# Designing a minibinder for a STAS domain protein

The target is a STAS domain-containing protein from unclassified Acidobacteriota.

Target sequence, possibly one domain of the protein: MEITSEVRDNIVWIKISGRMVLDGSLFRLHEHVLHELESGMRRFVIDISDVPYLDSSGCGQVISAHTSVKRAKGTLVFLKPAERVRLLWAHTKLAEVLNIFDTLDEARDFIRR

Starting binder: MEEEEEEKEEKEEKLEREIEEVIGLFEDFARKYREEVRRAMESADEEERERLLRLFNEALENFKDFLKWVIEKLKEEAEEN

The two are predicted to dock like this:
Amino acid sequence: MEITSEVRDNIVWIKISGRMVLDGSLFRLHEHVLHELESGMRRFVIDISDVPYLDSSGCGQVISAHTSVKRAKGTLVFLKPAERVRLLWAHTKLAEVLNIFDTLDEARDFIRR
Amino acid sequence: MEEEEEEKEEKEEKLEREIEEVIGLFEDFARKYREEVRRAMESADEEERERLLRLFNEALENFKDFLKWVIEKLKEEAEEN
């Protein structure tokens, strides 16, 4: 799992590539989100278009990132989940609470409200 | 009248099943986090161990809040239908 990020327009842009599964990098997404929250960031866009699948531990990272940002009264959105990931999140009910968008414009409009 | 009572019981059974499934999912998430923290702590110094435990405890609180929100959403949907 590879994570890159940058801050642009007061938004933390994160891109994840590769499989989100239990390995030595499990905490990397949540740790990064916490770091940016501590620096005062409150708006997050996570591009997961290059994540082919995730398991229960990957879902745990998603849950922790979403929840930490929501507790800080910020907004976090997931951008362009692959169909397999979208179906998993629907089946596991994560899609009931997560903010998910297929286009950058929709994500940007949601996060600036 | 009896049809309405049967429909209500079916919706309640479905809701209970969905809630149990979600609870099981979150128990699995917490178990996997615990395993990763344990492994990371094996090679960590004292400062890093303390940091890992704080991250883990925060993750558990995050799981609890997220689970509450999912359950609230499931109940809301059951009431609407």
């Amino acid at each position: 799992m590879e994570i890159t990020s940058e801050v642009r327009d007061n938004i933390v842009w994160i891109k994840i590539s590769g499989r989100m599964v239990l390995d030595g990098s499990l905490f990397r997404l949540h740790e990064h989100v916490l770091h940016e929250l501590e620096s005062g960031m409150r708006r997050f866009v996570i591009d997961i278009s290059d994540v082919p699948y995730l398991d229960s531990s990957g879902c745990g990272q998603v849950i922790s990132a979403h929840t930490s940002v929501k507790r800080a009264k910020g907004t976090l959105v997931f951008l362009k989940p692959a169909e397999r990931v979208r179906l998993l999140w629907a089946h596991t009910k994560l899609a009931e609470v997560l903010n998910i968008f297929d286009t950058l414009d929709e994500a940007r409009d949601f996060i600036r409200r | 009248m009896e049809e309405e009572e049967e429909e209500k019981e079916e919706k309640e059974e479905k809701l209970e099943r969905e809630i149990e499934e979600v609870i099981g999912l979150f128990e699995d998430f917490a178990r996997k986090y615990r395993e990763e923290v344990r492994r990371a702590m094996e090679s960590a110094d004292e400062e890093e161990r303390e940091r890992l435990l704080r991250l883990f405890n925060e993750a558990l609180e995050n799981f609890k809040d997220f689970l509450k929100w999912v359950i609230e959403k499931l109940k809301e949907e059951a009431e609407e239908n």

All structures and outcomes here are computer predictions, not experimental measurements.

## The middle of the binder's second helix

Q: What happens on swapping binder asparagine 62 to aspartate and phenylalanine 66 to tryptophan?

A: The modelled interface deteriorates, and the starting design stays. Asp62 forms a salt bridge with target Arg71 but gives up hydrogen bonds to His30 and Ser68. Phe66 lies against target Ile63, His66, Leu94, Val97 and Leu98, whereas the bulkier Trp66 keeps only Ile63 and Leu94. Either swap could be responsible.

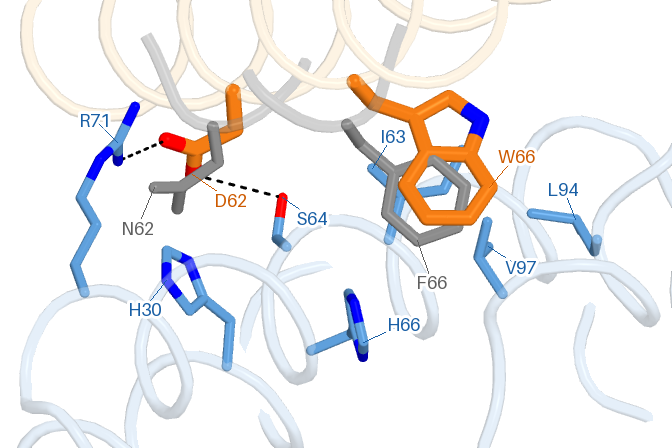
Asparagine 62 to aspartate and phenylalanine 66 to tryptophan, with old side chains gray, new ones orange, and target residues, including Ile63 and Arg71, blue. Only one of the repeated predictions is pictured each time, with dashes for its possible hydrogen bonds; the text follows the consensus of the predictions, so the two can differ.

Q: What about binder glutamate 61 to aspartate with phenylalanine 66 to histidine?

A: The predicted effect is negative, so both are dropped. Position 61 keeps its backbone hydrogen bond to target Arg71, while the new histidine loses target His66 and Leu98. A smaller, more polar ring may suit this largely hydrophobic patch less well, though that swap is not tested alone.

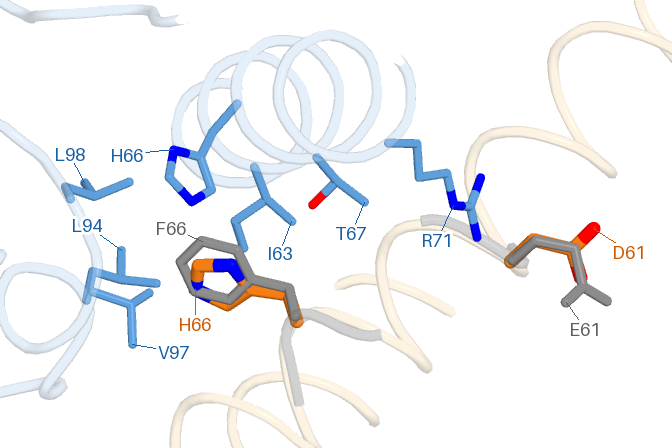
Phenylalanine 66 to histidine and glutamate 61 to aspartate, with target Ile63, Arg71 and Leu98.

## Aromatic and charged positions on both helices

Q: How does the binder fare with leucine 25 to phenylalanine and glutamate 77 to lysine?

A: The pair is predicted to be advantageous and is carried forward. Phe25 keeps leucine's contact with target Thr92 and also reaches His91. Glu77 sits near the like charge of target Glu96, and lysine turns that likely repulsion into a salt bridge. Both swaps plausibly help, but their shares are unknown.

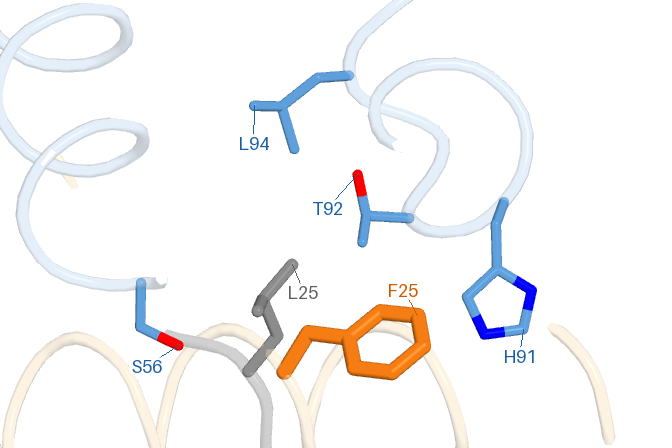
Leucine 25 to phenylalanine, beside target His91 and Thr92.

Q: What follows from binder aspartate 28 to tyrosine and phenylalanine 29 to tyrosine?

A: This step is predicted to be neutral and is not kept. Tyr28 loses aspartate's hydrogen bond to target Ser56, and Tyr29 leaves target Ile63. Binder Asn62 also stops bonding to target His30 and Ser68. The contacts do not explain why these losses cost so little.

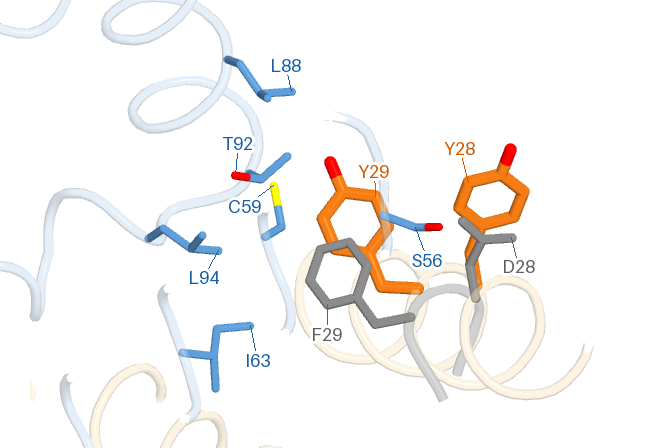
Aspartate 28 and phenylalanine 29 each to tyrosine, with target Ser56, Cys59 and Ile63.

Q: What does binder tryptophan 69 to aspartate do?

A: It is predicted to boost binding and joins the best design so far. Tryptophan rests against target Thr67, Lys70 and Val97. Aspartate still touches Val97 and forms a salt bridge with Lys70, suggesting that a complementary charge is worth more here than a large ring.

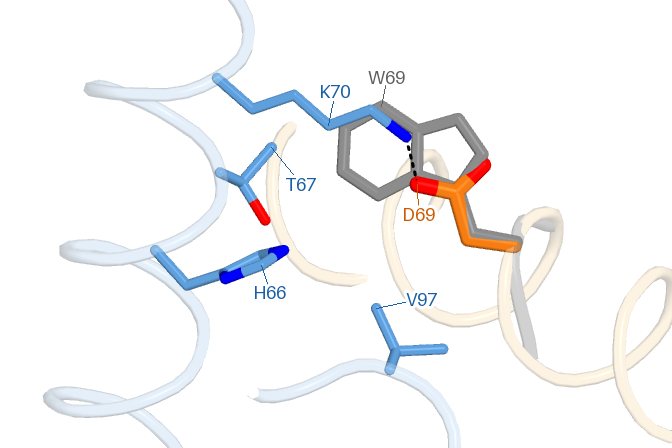
Tryptophan 69 to aspartate, near target Thr67, Lys70 and Val97.

## Around target Phe27 and Ile63

Q: What comes of binder tyrosine 33 to asparagine with valine 70 to leucine?

A: The modelled interface deteriorates sharply, and neither is kept. Tyr33 nestles among target Leu26, Phe27, Ser57 and Gly60 and hydrogen-bonds to the backbone of Gln61. The shorter asparagine only grazes Leu26 and Phe27. Leu70 keeps target Val97 and adds Lys93 and Glu96, so suspicion falls on position 33.

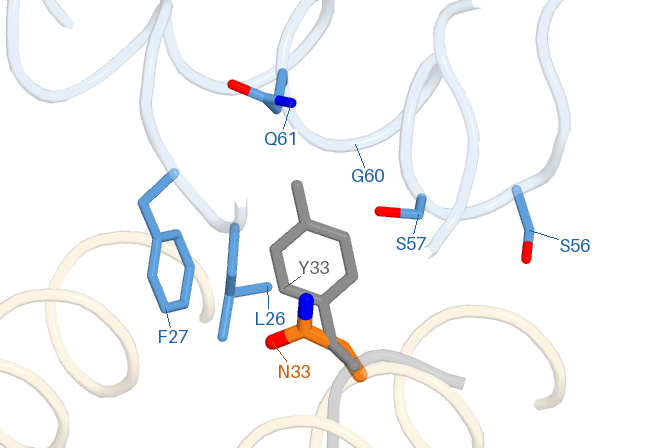
Tyrosine 33 to asparagine, with target Leu26, Phe27, Gly60 and Gln61.

Q: And binder tyrosine 33 to histidine, alone?

A: This is predicted to be severely damaging, so tyrosine stays. Histidine merely brushes target Ser57, losing the packing and the backbone hydrogen bond. Together with the asparagine step, this suggests that the site needs tyrosine's broad ring and far-reaching hydroxyl.

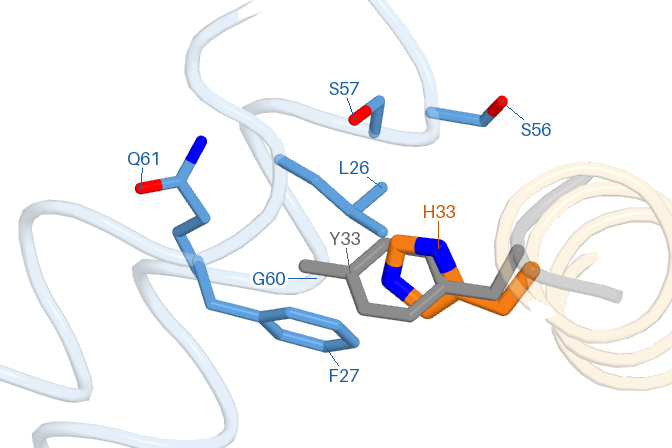
Tyrosine 33 to histidine, with target Phe27, Ser57 and Gln61.

Q: How do binder arginine 39 to lysine and leucine 55 to phenylalanine fare?

A: They are predicted to diminish binding and are discarded. Lys39 loses a faint contact with target Leu22, while Phe55 touches target Phe27 and Glu31 just as leucine does. Elsewhere, binder Asp28, Phe29 and Tyr33 lose contacts with target Ser56, Ile63 and Gly60, respectively. The larger ring might shift the binder, but the cause is uncertain.

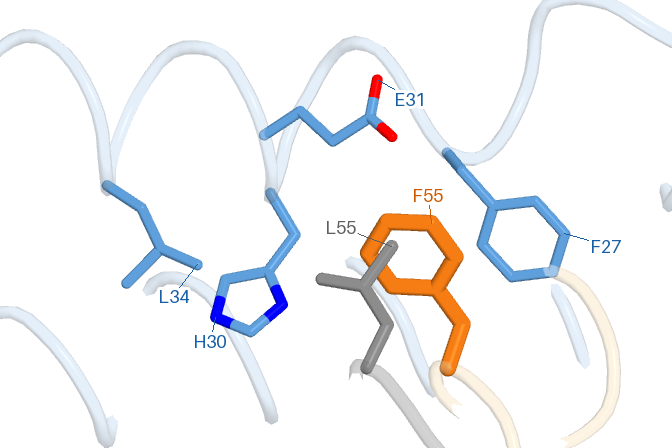
Leucine 55 to phenylalanine, beside target Phe27 and Glu31.

Q: What about binder alanine 40 to methionine and glutamate 58 to leucine?

A: The modelled interface improves, and both enter the best design so far. Leu58 keeps glutamate's contact with target His30 and adds Leu34, a natural partner for a nonpolar side chain. Met40 lightly touches target Gly24 and Leu26, where alanine has no lasting contact. Binder Asn62 also regains a hydrogen bond to target His30, lost when Asp69 comes in. Neither swap can take sole credit.

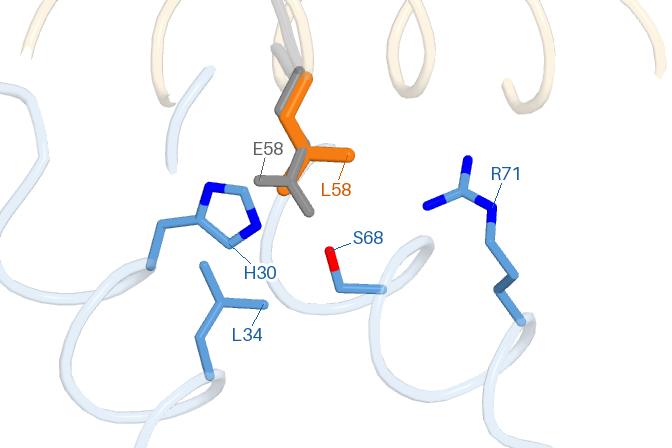
Glutamate 58 to leucine, near target His30 and Leu34.

Q: What happens with binder phenylalanine 26 to valine and arginine 39 to phenylalanine?

A: The pair is predicted to be deleterious and is dropped. Phe26 leans on target Ile63 and Leu94, which valine seems too short to reach. Phe39 loses only arginine's glancing contact with target Leu22. Lost hydrophobic packing is a plausible cause, although an effect of replacing Arg39 cannot be excluded.

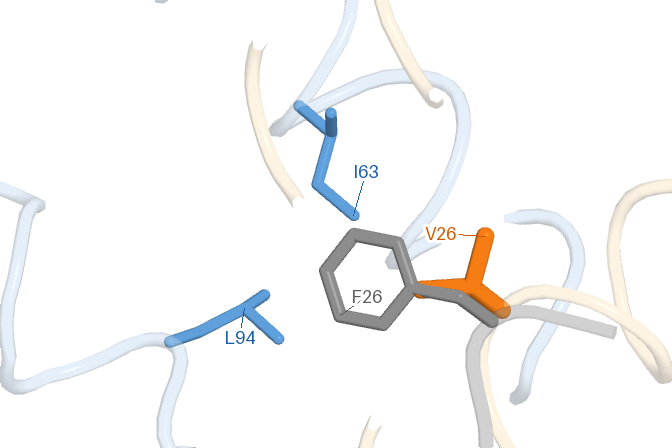
Phenylalanine 26 to valine, with target Ile63 and Leu94.

## The target loop from Leu22 to Leu26

Q: What is the effect of binder glutamate 36 to glutamine with valine 70 to threonine?

A: The swaps are predicted to be tolerated, without gain, and are not kept. Gln36 retains target Leu22 and Leu26, while its hydrogen bond moves from the backbone of Gly24 to that of Asp23. Thr70 trades target Val97 for Lys93.

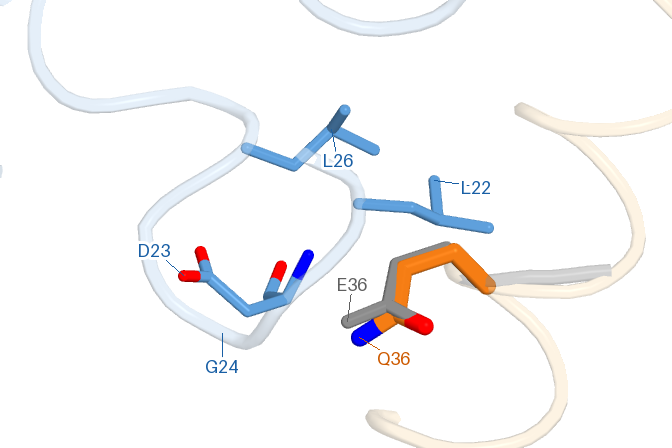
Glutamate 36 to glutamine, with target Leu22, Asp23, Gly24 and Leu26.

Q: Suppose binder glutamate 36 to glutamine comes with arginine 17 to lysine instead?

A: The predicted effect is negligible, and the best design so far stands. Gln36 makes the same switch along the loop, and neither residue at position 17 holds a contact with the target.

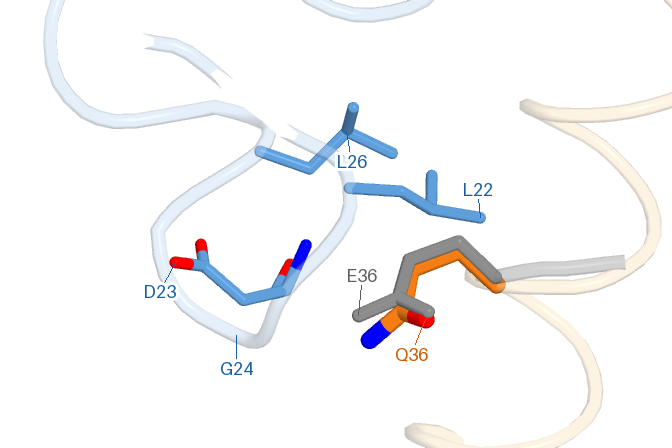
Glutamate 36 to glutamine, beside target Asp23 and Gly24.

Q: What does binder glutamate 36 to glutamine do by itself?

A: It is predicted to be neutral, so glutamate remains. The hydrogen bond again moves to target Asp23. Since acid and amide can each pack here and bond to the backbone, the charge appears unimportant.

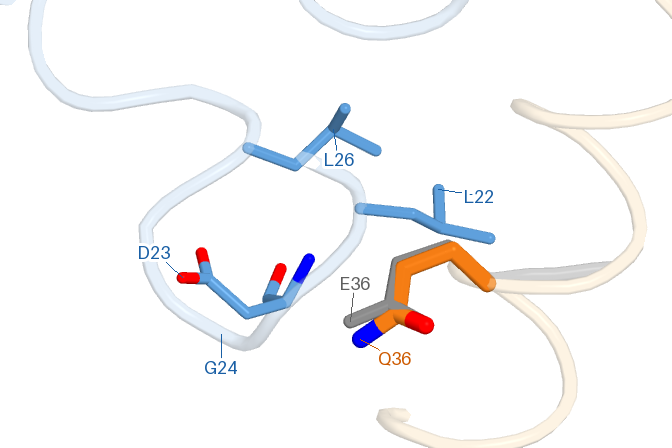
Glutamate 36 to glutamine, near target Leu22, Asp23 and Leu26.

## Around target Arg71

Q: What follows from binder glutamate 18 to asparagine and aspartate 65 to glutamate?

A: The modelled interface holds level, and neither is adopted. Asn18 loses the salt bridge to target Lys93. Glu65 preserves aspartate's salt bridge with target Arg71 and also touches Thr67.

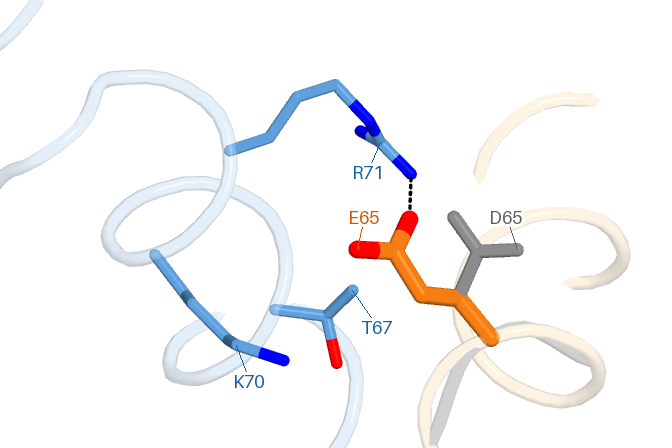
Aspartate 65 to glutamate, with target Thr67, Lys70 and Arg71.

Q: And binder aspartate 65 to glutamate alone?

A: It is predicted to be neutral, and aspartate stays. Either acid pairs with target Arg71, and glutamate's added contact with Thr67 brings no evident benefit. Comparison with the previous step suggests that binder Glu18's salt bridge also contributes little.

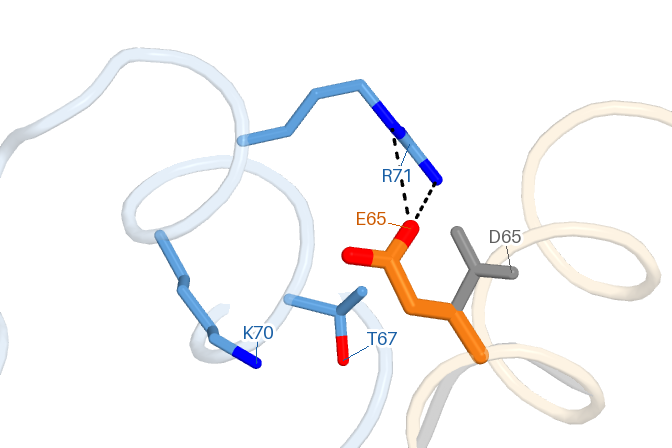
Aspartate 65 to glutamate, beside target Thr67 and Arg71.

Q: What about binder glutamate 61 to serine with aspartate 65 to glutamate?

A: Predicted binding is about unchanged, and the pair is set aside. Where Glu61 only skims target Arg71, Ser61 hydrogen-bonds to it through backbone and side chain. Glu65 touches target Thr67 but lacks the Arg71 salt bridge, so gains and losses may offset.

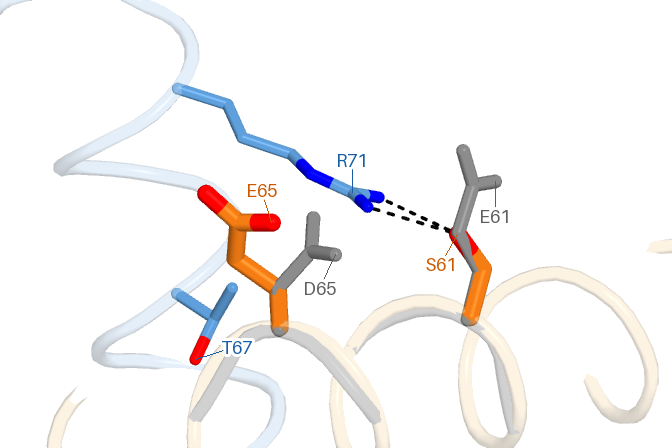
Glutamate 61 to serine and aspartate 65 to glutamate, with target Thr67 and Arg71.

Q: How does binder glutamate 61 to serine fare on its own?

A: It is predicted to be tolerated but no better, and is not kept. Serine again bonds to target Arg71, while binder Glu18 and Leu74 lose touch with target Lys93. New hydrogen bonds may gain little when they replace bonds to water.

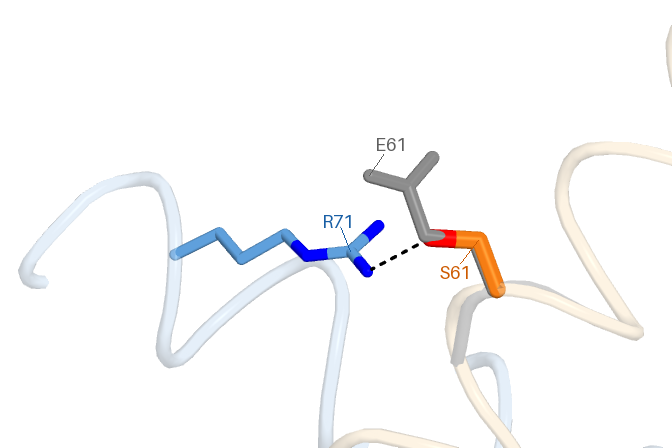
Glutamate 61 to serine, beside target Arg71.

## What the target wants from a binder

The best design overall is: MEEEEEEKEEKEEKLEREIEEVIGFFEDFARKYREEVRRMMESADEEERERLLRLFNLALENFKDFLKDVIEKLKEKAEEN

It carries Phe25, Met40, Leu58, Asp69 and Lys77. Its interface is confidently predicted and, as modelled, far better than the starting one.

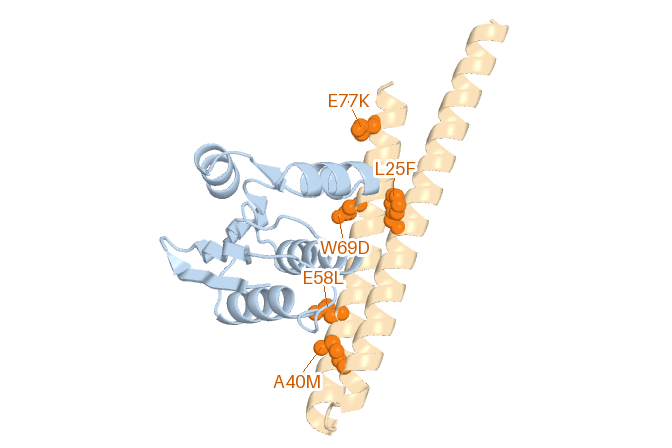
The final complex, with the target pale blue, the binder pale orange and side chains that differ from the start as orange spheres.

The predictions most clearly favor tyrosine at binder position 33, packed by target Leu26 and Phe27 and bonded to the backbone of Gly60 and Gln61. Paired swaps suggest keeping binder Phe26 and Phe66 on the hydrophobic patch around target Ile63 and Leu94 and, less certainly, binder Asn62 among target His30, Ser68 and Arg71.

Around these, the predictions favor complementary charge: binder Asp69 facing target Lys70, and probably binder Lys77 facing target Glu96. The nonpolar Phe25, Met40 and Leu58 belong to beneficial pairs, while binder positions 36, 61 and 65 accept the polar alternatives tried.

Above all, the predictions argue against shorter polar residues at binder position 33. They also counsel caution about shrinking Phe26, changing the ring at 66, enlarging Leu55 or replacing Arg39, each tested only alongside another swap.